The target is a DUF5753 domain-containing protein from Actinomycetes.

Target sequence: MQGETVAIPYRINNEEPETGGSERPLTETQQVILHCLYSRHSDGRVRQRHLEKITASSEPWVVPFVVQLAGEYVLEILDAIGLGVPGLAVPGSADRRLYGEFIERNPDFFARTERRVVSYWSCHYRWKYEVFGTYPGSALMEAFRAAASEHAGVQWPRHTPPPSAT

Starting nanobody binder, numbered sequentially: QVQLQESGGGLVQAGGSLRLSCAASGNISSIRAMGWYRQAPGKEREFVASITILGRIAYADSVKGRFTISRDNAKNTVYLQMNSLKPEDTAVYYCAVGLSSSVNFLLRPDYWGQGTQVTVSS

Predicted complex (target, then binder):
Amino acid sequence: MQGETVAIPYRINNEEPETGGSERPLTETQQVILHCLYSRHSDGRVRQRHLEKITASSEPWVVPFVVQLAGEYVLEILDAIGLGVPGLAVPGSADRRLYGEFIERNPDFFARTERRVVSYWSCHYRWKYEVFGTYPGSALMEAFRAAASEHAGVQWPRHTPPPSAT
Amino acid sequence: QVQLQESGGGLVQAGGSLRLSCAASGNISSIRAMGWYRQAPGKEREFVASITILGRIAYADSVKGRFTISRDNAKNTVYLQMNSLKPEDTAVYYCAVGLSSSVNFLLRPDYWGQGTQVTVSS
Repeated sequence: MQGETVAIPYRINNEEPETGGSERPLTETQQVILHCLYSRHSDGRVRQRHLEKITASSEPWVVPFVVQLAGEYVLEILDAIGLGVPGLAVPGSADRRLYGEFIERNPDFFARTERRVVSYWSCHYRWKYEVFGTYPGSALMEAFRAAASEHAGVQWPRHTPPPSAT
Repeated sequence: QVQLQESGGGLVQAGGSLRLSCAASGNISSIRAMGWYRQAPGKEREFVASITILGRIAYADSVKGRFTISRDNAKNTVYLQMNSLKPEDTAVYYCAVGLSSSVNFLLRPDYWGQGTQVTVSS
């Protein structure tokens, strides 16, 4: 995703293919592509399974699928991102560079994700996470923003409330 | 609550090796990640290594290739194998854990051990 508008389908409803549904096994790249597509499935459990597989990839074209999933309302998906990309919070890491570069090149995509995170917190999770900083999506946005700031060499713009907001 | 007990620290000459252990007890079912931080005198505490329940590992650049983190799930114990030790590795090493209530262990560890001293003499 090199500075063009990134467009990812909001959801798909196709059933997952059965293991061995083709005589020819998928290549590693084809498997990752399939996982990226099914990360948009309408069933959150399907999304989570495929997310766990794509977070292991270092391919730049995978990154927008992971970032978009941070805007999900399903808490287990947010947790899976954090568990799958632990280097995101480590300054100077390969994960930090990978995600930071994506966000620097796609600021509007990230800003939309930030706004979606706030919307889900406000509409669905404020009762459980009265302070925004305690919402798991808040921590993910801070980690992504830190990656962008490190890559760009400047403080990246914030489109989420401060951690203390109620 | 989670209790953490570190062991394996000590004095070693430069180029030597040590293995740290951290055993977790108490409400361990909620642990999502375990790892190590260190703090040298007069310095801020810094990240060393972590391992998540998905088996994903992160290292600080300063220890990558020399230190190896591993986990024994049956014992709820994380290990840090420290090879090719340098005088700058001298610090108190802290075990840390992140719980299911935290999205990212590295941002906000929930519990800390009491620490174990590692001293590397030149």

All structures and binding outcomes here are computed predictions, with no affinity measurements behind them.

Q: What do T52N and I53N, both in the binder's CDR2, do?

A: Predicted binding is essentially unchanged, so the starting design stays. Asn52 keeps threonine's hydrogen bond to the backbone of target Leu83 but loses contact with target Pro86. Polar Asn53 only grazes that leucine, against which Ile53 packed.

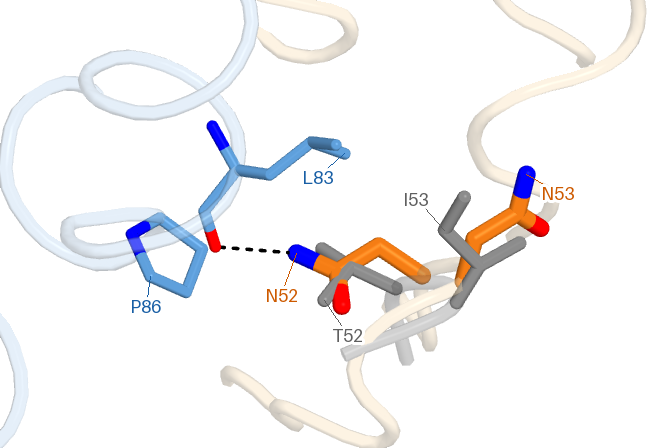
T52N and I53N beside target Leu83 and Pro86, with old side chains gray, new ones orange and target residues blue. In every panel, a dashed line is a polar contact in that particular model; the description keeps to bonds found in a majority of the models.

Q: What about T52N with S101P in CDR3?

A: Predicted affinity rises, and this mutant becomes the best design so far. Asn52 again bonds to target Leu83. Pro101 rests on target Pro136, where serine had no steady partner, and binder Ser102 gains contact with target Leu83. The added CDR3 packing may explain the gain.

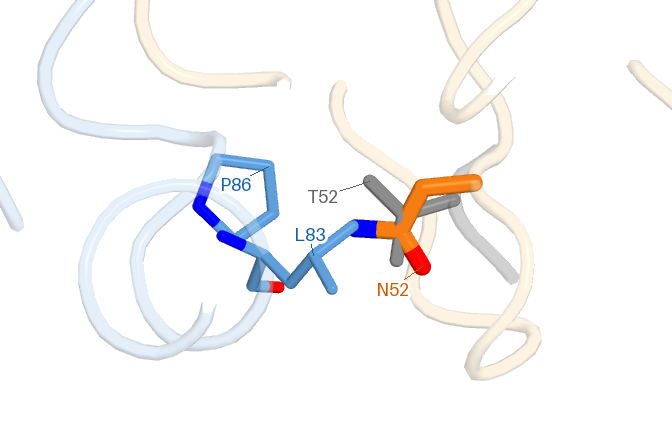
T52N beside target Leu83 and Pro86.

Q: How does this design respond to S102D and L107T in CDR3?

A: Predicted binding is reduced, and neither replacement is kept. Asp102 loses serine's hydrogen bonds to target Asp79, plausibly through charge repulsion. The shorter Thr107 loses leucine's contacts with target Ala139 and Glu142.

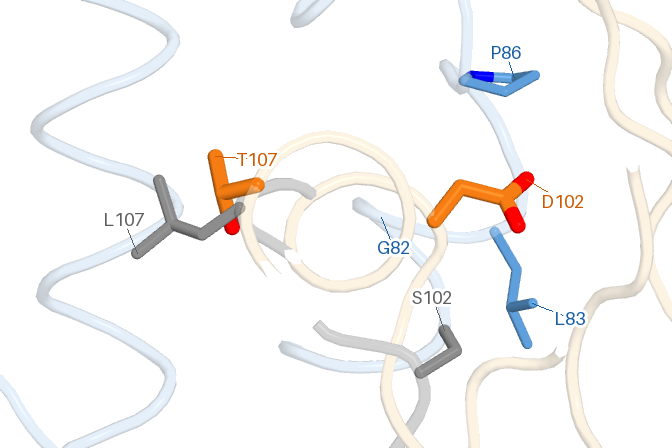
S102D and L107T near target Gly82, Leu83 and Pro86, with the old binder laid onto the new pose.

Q: What follows from R32M in CDR1 and L54Q in CDR2?

A: Predicted affinity falls, so both are dropped. Uncharged Met32 touches target Leu83 but cannot form arginine's salt bridge with target Asp79. Gln54 still meets target Leu83, though an amide probably suits that hydrophobic side chain less than leucine does.

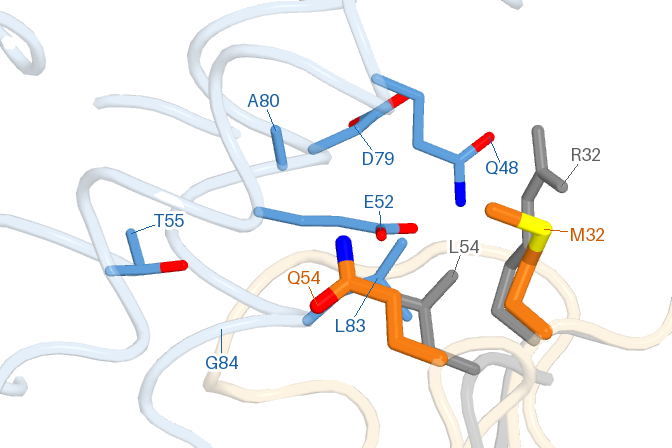
R32M and L54Q among target residues including Glu52, Asp79 and Leu83.

Q: How do N52L in CDR2 and L107T in CDR3 fare?

A: The mutant scores far below the best design so far. It cannot be placed reliably on the target, so its contacts are unknown. Leucine lacks the amide with which Asn52 can bond to target Leu83, and threonine may miss the packing of Leu107 on target Ala139 and Glu142.

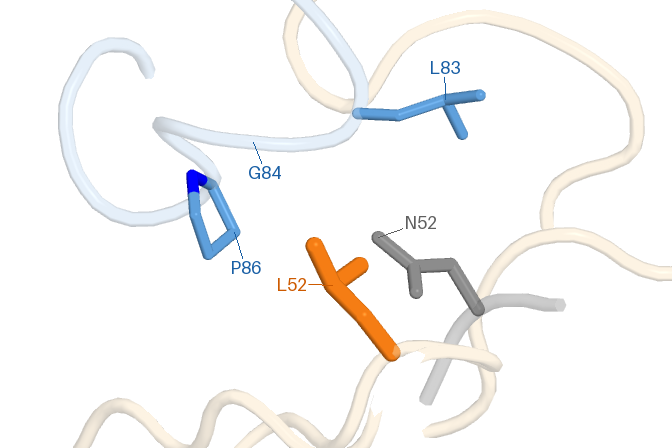
N52L beside target Leu83, Gly84 and Pro86.

Q: What is the effect of V103S and L106P in CDR3?

A: Predicted binding is about the same, and neither is adopted. Ser103 gives up valine's hydrophobic contacts with target Leu78, Ala139 and Leu140, while Pro106 keeps target Ala89 but loses Ala143. The contacts do not explain why these losses are tolerated.

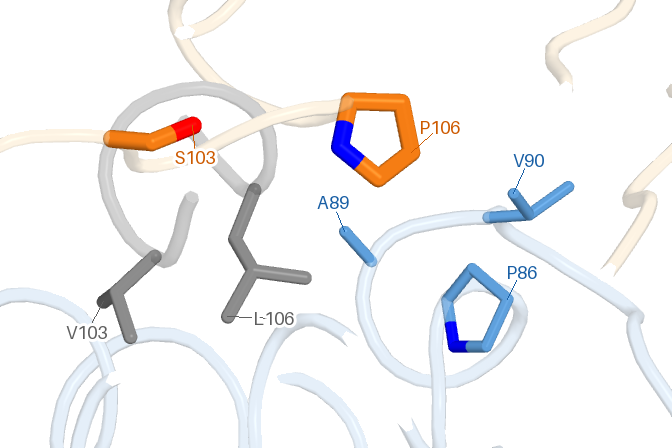
V103S and L106P near target Pro86, Ala89 and Val90, with the old binder laid onto the new pose.

Q: What happens with A33V in CDR1 and P101S in CDR3?

A: Predicted binding is improved, making this the best design so far, with Asn52 retained. Val33 brushes target Leu83, where alanine had no steady contact. The restored Ser101 lies against target Gly82 instead of Pro136, and binder Ser102 and Val103 gain backbone-to-backbone hydrogen bonds with that glycine. Having no side chain, glycine may let the loop settle close, though neither replacement can be credited alone.

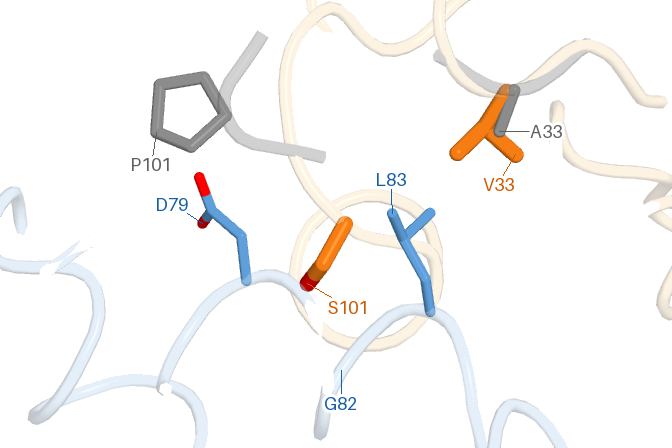
A33V and P101S near target Asp79, Gly82 and Leu83, with the old binder laid onto the new pose.

Q: What do R32H in CDR1 and Y59F in CDR2 do?

A: The pair is expected to hurt greatly and is discarded. No dependable bound structure emerges. Histidine, shorter and mostly neutral, probably cannot maintain the salt bridge from Arg32 to target Asp79. Tyr59 only skimmed target Val90, but its replacement may also matter.

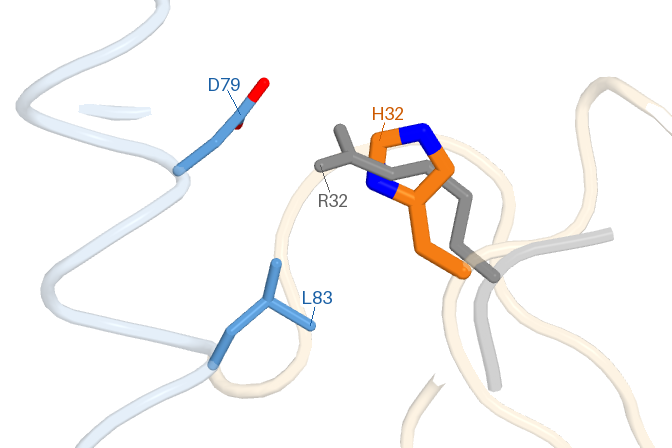
R32H beside target Asp79 and Leu83.

Q: How about N52P and L54W, both in CDR2?

A: Predicted affinity is far lower, and both are dropped. The mutant's placement is uncertain. Both old residues touched target Leu83; proline cannot donate asparagine's hydrogen bond, and tryptophan may fit poorly where leucine sat.

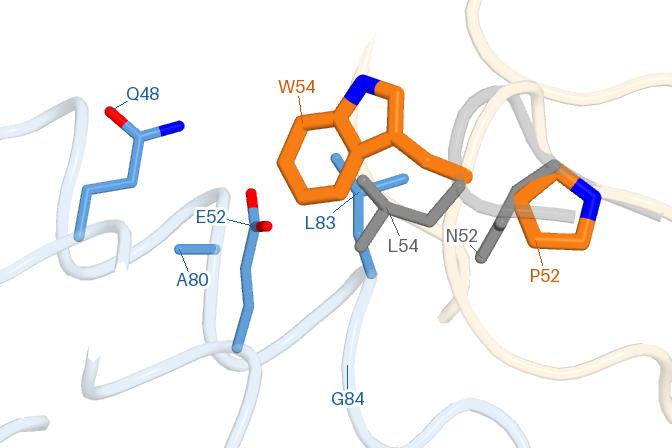
N52P and L54W near target Glu52, Leu83 and Gly84, with the mutant laid onto the earlier design's pose.

Q: What comes of S101E and V103N in CDR3?

A: The mutant scores below the best design so far. Glu101 leaves target Gly82 and grazes the like-charged target Asp79. Polar Asn103 loses valine's backbone bond to target Gly82 and its packing on target Ala89, Ala139 and Leu140. Binder Ser102 also loses its backbone bond, suggesting a loosened loop.

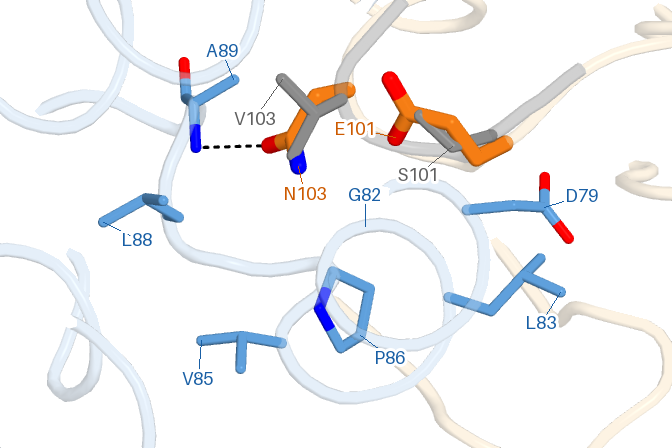
S101E and V103N among target residues including Asp79, Gly82 and Ala89.

Q: How do L54F in CDR2 and S101Q in CDR3 fare?

A: Predicted affinity falls sharply, so neither is kept. Phe54 reaches beyond target Leu83 to Glu52, Ala80 and Gly84. However, Gln101 leaves target Gly82, and binder Ser102 and Val103 lose their backbone bonds to it. The extra packing apparently cannot offset that loss.

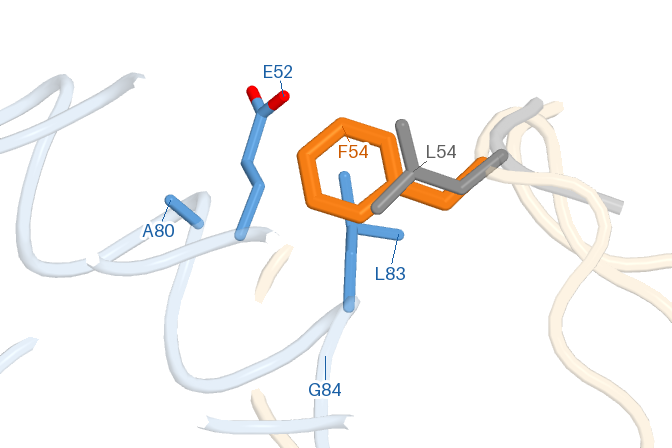
L54F beside target Glu52, Ala80, Leu83 and Gly84.

Q: What is the effect of S102I and V103S in CDR3?

A: Predicted binding is reduced, and the mutant is set aside. The binder shifts, with Ile102 meeting target Leu78, Pro136 and Ala139, and Ser101 bonding to target Asp79. Those gains seem not to repay the loss of the backbone bonds to target Gly82 and of valine's hydrophobic contacts.

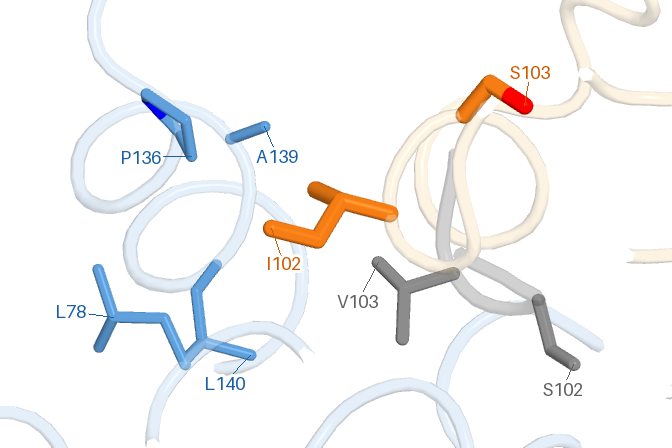
S102I and V103S near target Leu78, Pro136, Ala139 and Leu140, with the old binder laid onto the new pose.

Q: What happens with N52T in CDR2 and L107S in CDR3?

A: The mutant scores far below the best design so far, with no trustworthy placement. Thr52 bonded to target Leu83 in the starting design, so suspicion falls on losing the contact between Leu107 and target Ala139, although the effects cannot be separated.

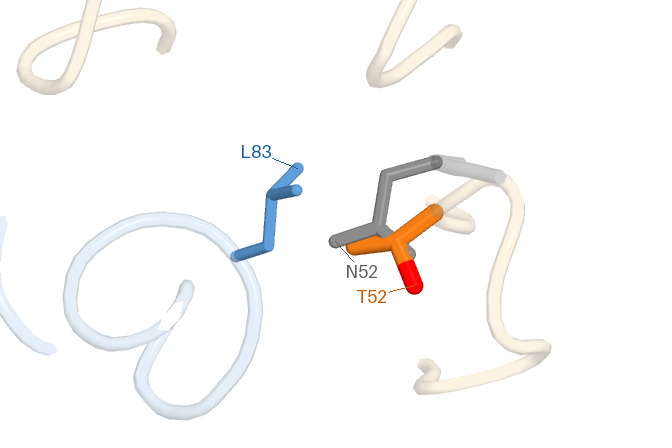
N52T beside target Leu83.

Q: What do L54E in CDR2 and S102T in CDR3 do?

A: They are expected to hurt and are not retained. The binder sits differently: Glu54 meets target Lys128 instead of Leu83, and Thr102 touches target Asp79 instead of bonding to Gly82. A charge may be unwelcome against the target's leucine.

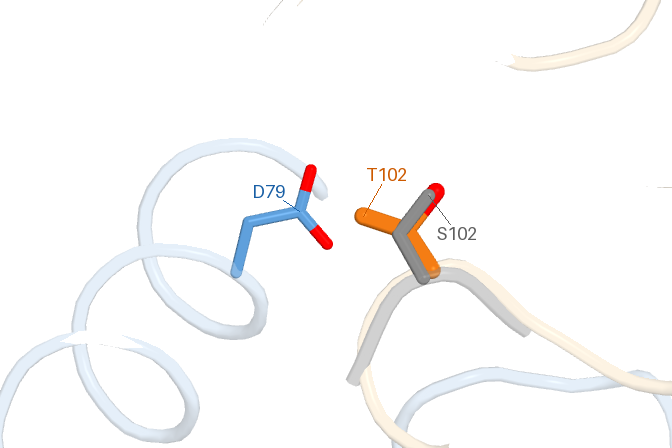
S102T beside target Asp79, with the old binder laid onto the new pose.

Q: How about V33I in CDR1 and Y59F in CDR2?

A: Predicted affinity is much lower, so both are dropped. Ile33 loses valine's light touch on target Leu83, while Phe59 skims target Val90 as tyrosine did. Binder Val103 loses its bond to target Gly82, and Leu107 leaves target Ala139. The local contacts do not explain why such conservative replacements disturb CDR3.

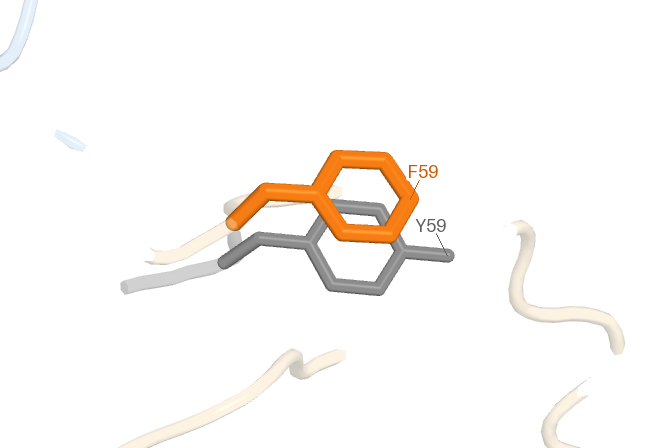
Y59F, with no target residue close enough to be drawn.

The best design overall carries A33V and T52N, and its predicted affinity is far higher than that of the starting design.

Final sequence: QVQLQESGGGLVQAGGSLRLSCAASGNISSIRVMGWYRQAPGKEREFVASINILGRIAYADSVKGRFTISRDNAKNTVYLQMNSLKPEDTAVYYCAVGLSSSVNFLLRPDYWGQGTQVTVSS

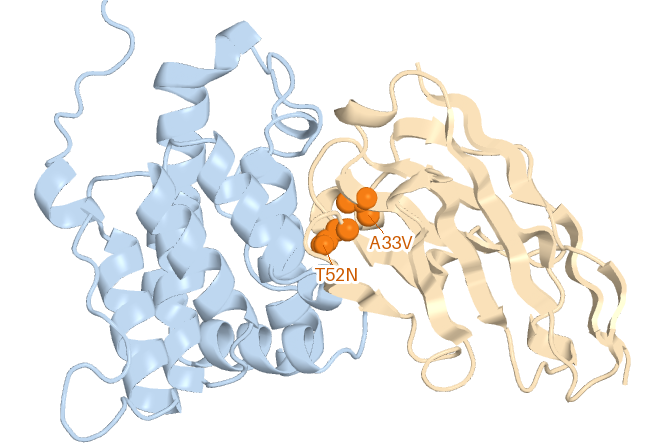
The final complex, with the target pale blue, the binder pale orange and side chains that differ from the start as orange spheres.

The predictions favor a binder that grips the target from Asp79 to Val90 and reaches Ala139 and Leu140. On the binder, that means positive Arg32 facing target Asp79, a small hydrogen-bond donor such as Asn52 at the backbone of target Leu83, and aliphatic Ile53 and Leu54 against that leucine, with Val33 nearby. Binder Arg56 adds hydrogen bonds to target Glu52, Thr55 and Gly84.

In CDR3, they favor small serines at 101 and 102, which appear to let the backbone bond to target Gly82. Hydrophobic Val103, Leu106 and Leu107 together cover target Ala89, Val90, Ala139 and Leu140, with framework Phe47 also on target Val90.

Because replacements came in pairs, individual blame is tentative. Still, the predictions argue against removing the binder's charge at 32, putting leucine or proline at 52, making 54 aromatic or polar, using phenylalanine at 59, placing long polar side chains at 101, enlarging 102, or making 107 small and polar.